Mutating a nanobody against a carboxypeptidase regulatory-like domain

The target was a carboxypeptidase regulatory-like domain-containing protein from Actinomycetota.

Target sequence (possibly a single domain): MRGARRRRRPRITLERQPDGAPKTGLFTEPVRVTRLEPLATEVVEAGRHRVAFQVEVKDAEGRRCSDLAVDARITGPERAATVQGATDMFGRVRIRMTGPAGDYTLEVLEVAAKGLAFDREAGPTTAAVTVPDS

Starting nanobody and initial template, numbered sequentially: QVQLQESGGGLVEAGGSLRLSCLGSGLLSRFVEVGWFRQAPGKEREFVASIERADGKTNYADSVKGRFTISRDNAKNTVYLQMSSLKPEDTAVYYCAGLDERGRDVWGQGTQVTVSS

Predicted complex (target, then binder):
């Protein structure tokens, strides 16, 4: 494997298990959210804040899972949005929303990859942060 | 694109120590996260340790916790992996890798660590 080729190498990538073991609808190793927390909030202009949450995904053996799609709902004082991102080489994705001071909540709706199950009960699926007036 | 260069690999006896260094051609402090992966012959590359830009949090694979320490020296533009209590199963090519501000993976060429029993 050449490092410069940017191949994602988590043990549970579908390149390694593209249904070679289990077929459609079967999963060989569950993944779970292992860390879900707000990141530092940034003021981007008067009364407008960039709020971010970091989601970390690991498999049942604690290995970091890259290139997994994460669907999340982020809700702020003005609106809610459903956002999809993919985990990076460290098994993390960041979900952001810009808005006013107030309460923000993130809910992980799904973590999807071919041939893998998402174990919602094995870790956090929601997080919240209150952005103070500034 | 920033390039990463590892150094400090070599042959060491079990129980010994090594320090790996990762130097960037550009500022490593701009990376979202920088870390180390390793690959033993015939095995998949696995995560070893990382340090996050935002709050300096460090992360370790369970197999190296308590034995390895990652650190960053921004003035020297270098990330270190201090390896102690080395075991033969730590033998691998060690890669420095980072996630840039645009979310792209950047990899070094690797340095060999061999732990003899």

All structures and outcomes here came from computation, and none was measured in an experiment.

1. The first candidate combined V34I in CDR1 with G98D in CDR3. Both original residues grazed target F90, and G98 also brushed target M89. The candidate was predicted to bind far more weakly, and no reliable pose emerged. Extra bulk or charge beside these hydrophobic residues may have interfered, but neither mutation could be singled out.

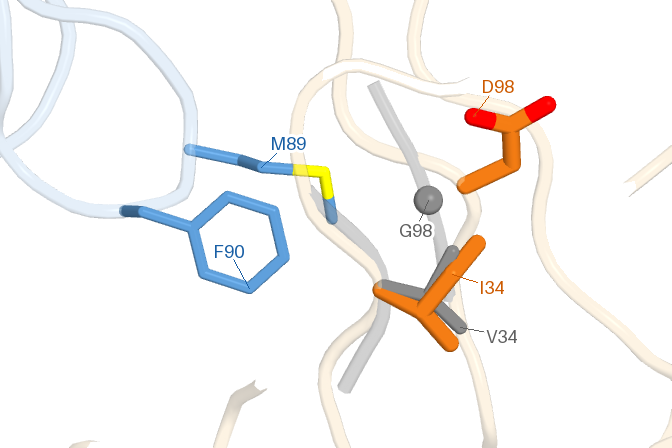
V34I and G98D near target M89 and F90, with old side chains in gray, new ones in orange and target residues in blue. Only one of the repeated predictions is pictured each time, with dashes for its possible hydrogen bonds; the text counts only contacts that most of the models share.

2. E33I in CDR1 was paired with D105N in CDR3. E33 had rested against target F90 and formed a salt bridge with target R92, while D105 lay against target M89. This candidate ranked far lower, with an uncertain placement. Isoleucine cannot pair with arginine, so the missing salt bridge was a plausible cause.

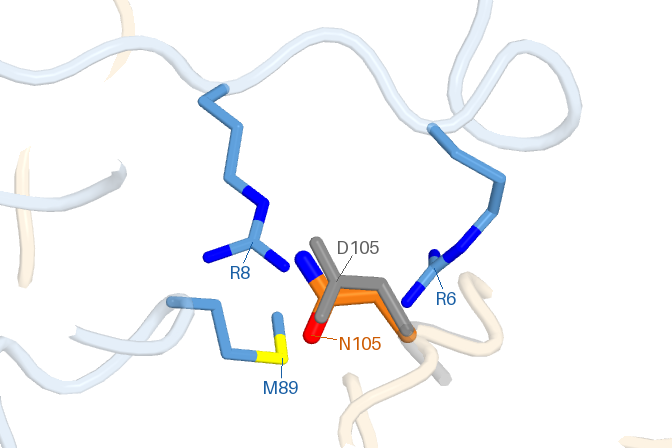
D105N with target R6, R8 and M89.

3. S50N and N59Y changed CDR2, where S50 sat against target F90 and N59 touched target R64 and hydrogen-bonded to target R92. The result was a much poorer predicted binder that could not be docked with confidence. Both replacements were larger and may have crowded the site.

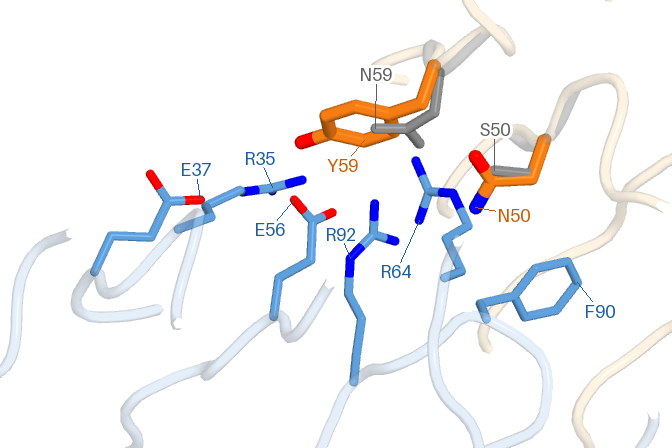
S50N and N59Y amid target R64, F90 and R92.

4. K57R altered a CDR2 lysine that formed a salt bridge with target E37 while lying near the like charge of target R35. The candidate ranked higher and became the template. In a shifted pose, R57 lacked the salt bridge but leaned against R35. Flat guanidinium groups can stack despite their shared charge, which may explain the gain.

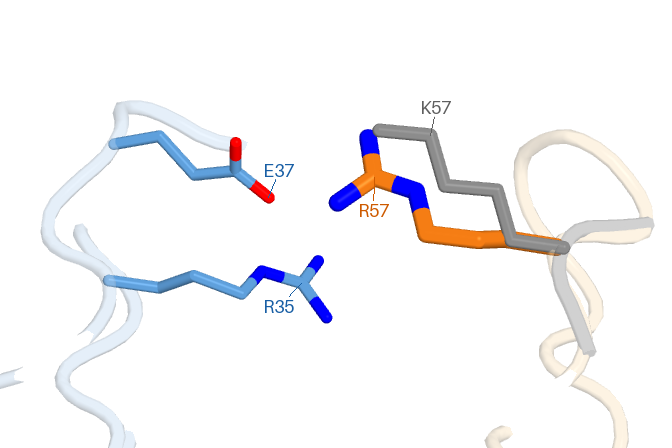
K57R beside target R35 and E37.

5. R57S came with D105H, changing the residues that touched target R35 and M89, respectively. The candidate ranked far worse. The pose moved, and H105 contacted target D88 and M89 and hydrogen-bonded to the M89 backbone, while S57 kept no consistent contact. Serine was probably too short to reach R35, although the histidine may also have contributed to the drop.

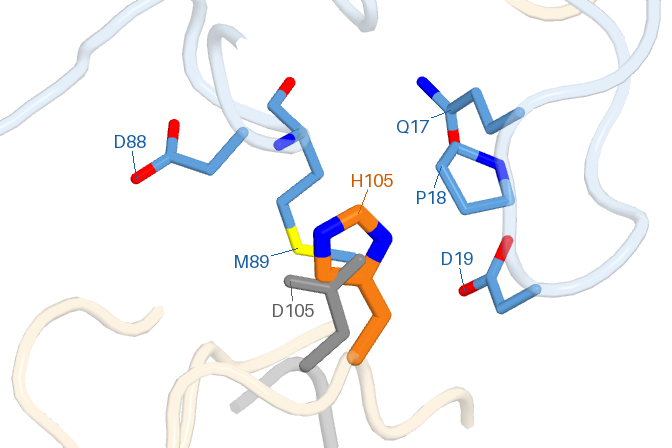
D105H with target D88, M89 and the stretch from Q17 to D19.

6. N59F and D105S replaced the asparagine that met target R64 and R92 and the aspartate next to target M89. Predicted binding was much weaker, with no dependable pose. Phenylalanine cannot make the side-chain hydrogen bond to R92, and like the earlier tyrosine it may have been too bulky, but neither ring was tested alone.

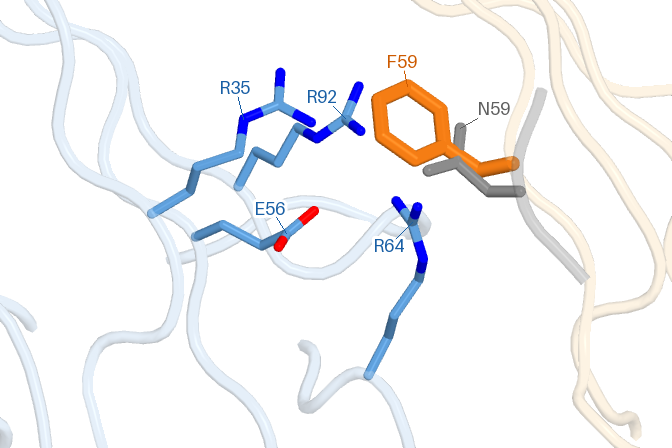
N59F among target R35, E56, R64 and R92.

7. This candidate carried E33K and L99I. E33 was the salt-bridge partner of target R92, and L99 in CDR3 lay against target D88 and F90. It ranked far lower and had no convincing placement. The charge reversal was the likelier cause, since it would turn attraction to R92 into repulsion.

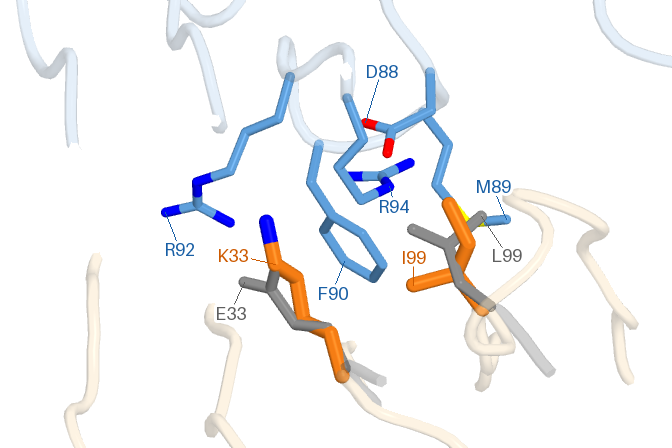
E33K and L99I with target D88, M89, F90, R92 and R94.

8. G98E was combined with D105N, at a glycine that skimmed target M89 and F90 and an aspartate that touched M89. The candidate ranked about the same, and the template was kept. E98 only brushed M89, while N105 preserved its contact there. As the pose shifted, binder E33 settled against target R92, binder E52 hydrogen-bonded to target Q54, and binder D55 approached the like charge of target E37. D105N was therefore tolerable here, pointing to E33I as the problem in candidate 2. The contacts did not explain why E98 was accepted when the candidate with D98 had fared so poorly.

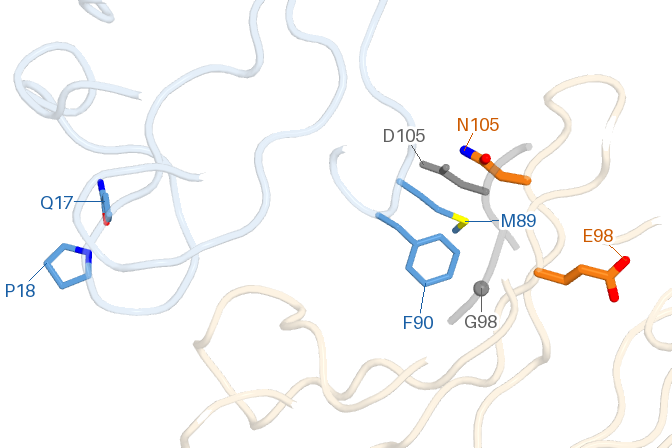
G98E and D105N near target Q17, P18, M89 and F90.

9. R53S was paired with L99I. R53 in CDR2 had no lasting target contact, whereas L99 touched target D88 and F90. This was a better predicted binder, and both mutations entered the template. S53 also stayed clear of the target, but in the adjusted pose I99 added a contact with target M89, and binder V32 reached target R94. Isoleucine's branching may fit this loop better, although removing a positive charge could also have helped against an arginine-rich site.

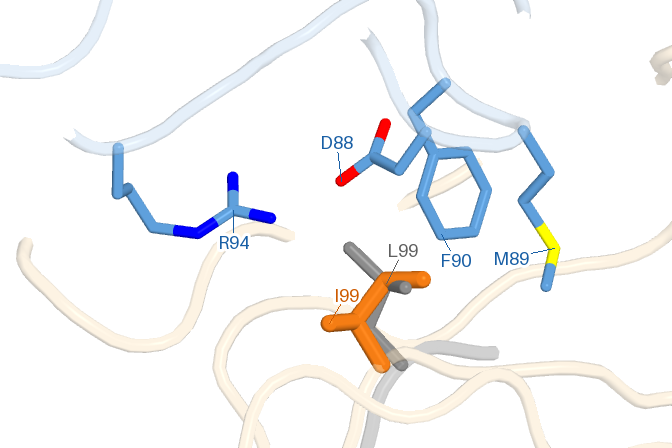
L99I beside target D88, M89, F90 and R94.

10. R57K and I99L restored two starting residues. In the template, R57 touched target R35 and now also formed a salt bridge with target E37, while I99 spanned target D88, M89 and F90. The candidate was predicted to bind far more weakly. K57 kept the salt bridge but gave up the packing against R35, and L99 no longer reached M89. The pose shifted, separating binder V32 from target R94 and binder A97 from M89. Side-chain shape thus seemed to matter at one or both positions, and S53 alone did not preserve the gains.

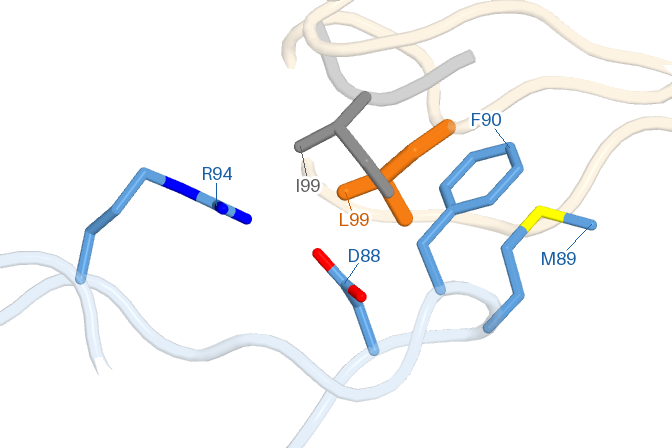
I99L with target D88, M89, F90 and R94.

11. E33I returned alongside G98P. E33 had engaged target F90 and R92, and G98 had lightly touched target M89 and F90. The candidate ranked much worse and yielded no trustworthy pose. Proline may have distorted CDR3, but the result also matched the other candidates that lacked the E33 salt bridge.

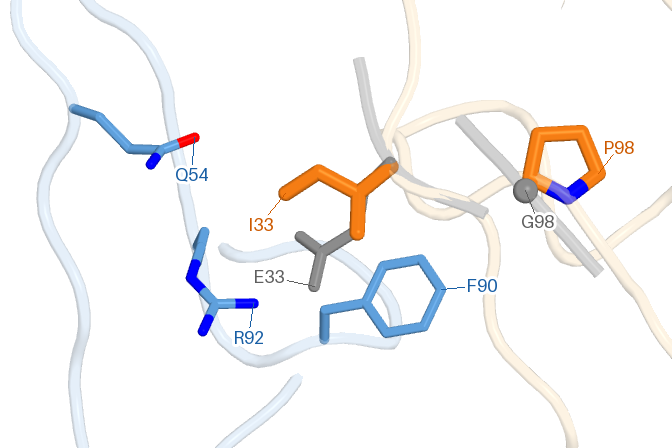
E33I and G98P near target Q54, F90 and R92.

12. S50F alone replaced the small serine lying against target F90. It gave a far poorer predicted binder, whose position on the target was unresolved. Aromatic rings often pair well, but there was probably no room for a second ring where serine already touched F90.

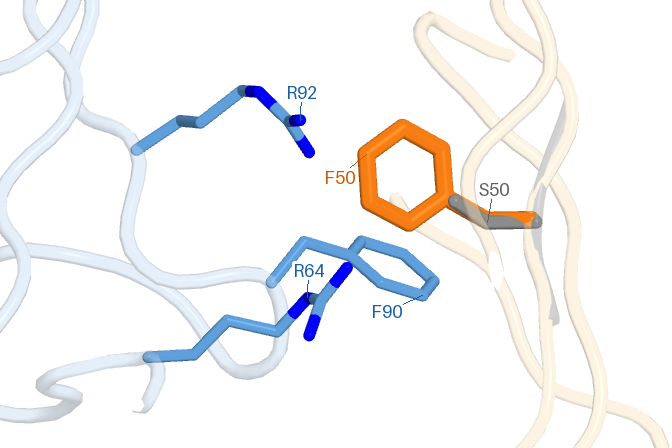
S50F with target R64, F90 and R92.

13. D55N and N59H both changed CDR2. D55 had no stable contact, and N59 hydrogen-bonded to target R92. The candidate was predicted to bind more tightly and became the template. With a shift in pose, N55 grazed target R35 and E37, and H59 lay against R92 in place of the hydrogen bond. Histidine's compact, polar ring may fit where tyrosine and phenylalanine apparently did not, and a neutral residue 55 may have eased repulsion from E37. Their separate contributions were unknown.

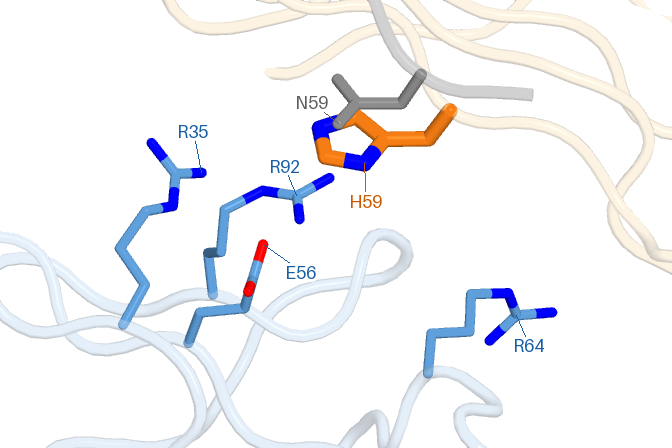
N59H among target R35, E56, R64 and R92.

14. G35A in CDR1 was combined with S50A. Binder G35 just reached target F90, and S50 rested against it. The candidate ranked far lower, without a credible pose. An added methyl at position 35 may have crowded F90, or the serine hydroxyl may have been needed. If S50A was responsible, small size alone was not enough at position 50.

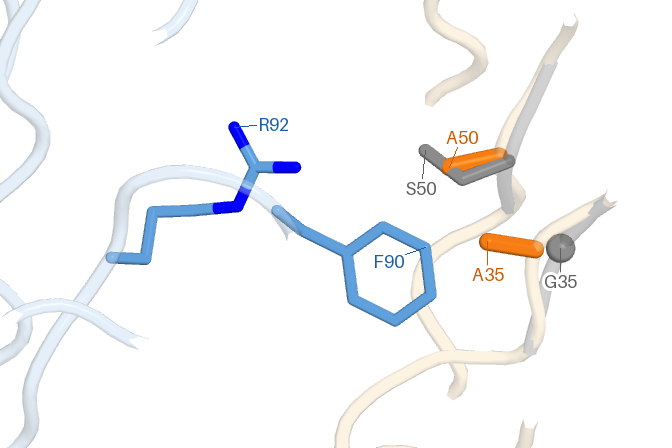
G35A and S50A near target F90 and R92.

15. V34M lengthened a CDR1 residue that made only glancing contact with target F90. Predicted binding was essentially unchanged, so the template stayed. M34 touched F90 just as lightly, suggesting that this side chain contributed little directly to the interface.

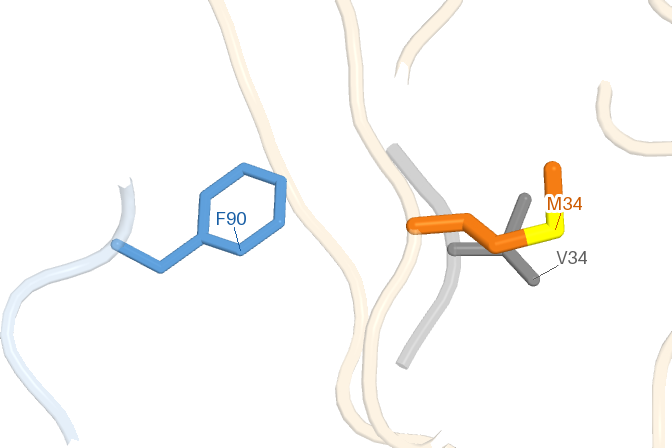
V34M beside target F90.

16. E52D and R57Q altered two charged CDR2 residues. E52 formed salt bridges with target R35 and R92, lay along R92 and hydrogen-bonded to target Q54, despite the nearby acidic target residues E37 and E56. R57 touched R35 and paired with E37. The candidate ranked far worse. In the shifted pose, D52 kept only the R92 salt bridge, Q57 made only a hydrogen bond to R35, and binder H59 lost its contact with R92. Aspartate probably lacked the reach to span the network, and neutral glutamine could not form the E37 salt bridge.

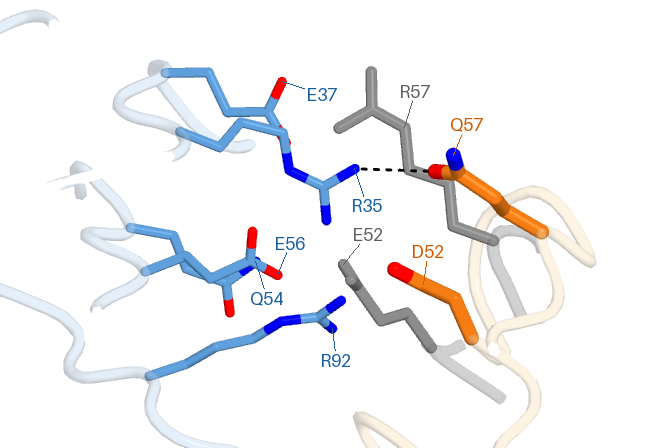
E52D and R57Q with target R35, E37, Q54, E56 and R92.

Candidate 13 was the best overall, carrying R53S, D55N, K57R, N59H and L99I. It ranked far higher than the starting nanobody, and its interface was predicted with confidence.

Final sequence: QVQLQESGGGLVEAGGSLRLSCLGSGLLSRFVEVGWFRQAPGKEREFVASIESANGRTHYADSVKGRFTISRDNAKNTVYLQMSSLKPEDTAVYYCAGIDERGRDVWGQGTQVTVSS

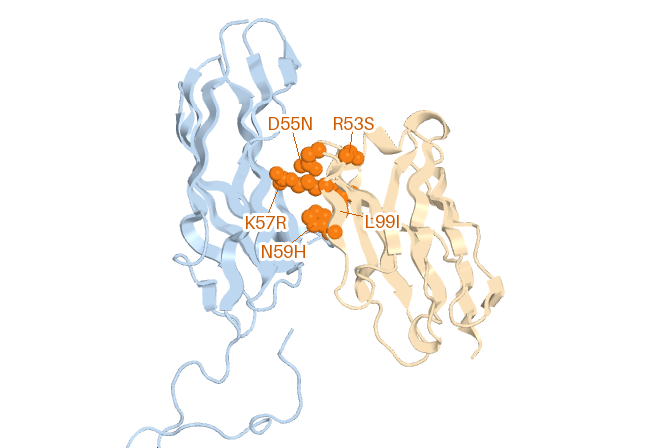
The final complex, with the target in pale blue, the binder in pale orange and the side chains that differ from the start as orange spheres.

The predictions favored a close fit around the target's M89 and F90 loop. Binder framework residues F37, F47 and W107, which were never varied, supplied aromatic surfaces there, joined by A97, I99 and D105 from CDR3. Isoleucine at 99, reaching target D88, M89 and F90, appeared preferable to leucine. Next to F90, serine at binder position 50 was best left alone, and so perhaps was glycine at 35.

On the target's charged strands, the predictions favored long, complementary side chains: glutamate at binder position 33 for target R92, glutamate at 52 for target R35, Q54 and R92, and arginine at 57 for target R35 and E37. Histidine at binder position 59, against R92, was favored together with neutral N55. The changes to avoid were bulk at 50 and, with less certainty because they came in pairs, removal or reversal of the charge at 33, shorter side chains at 52 or 57, and six-membered rings at 59.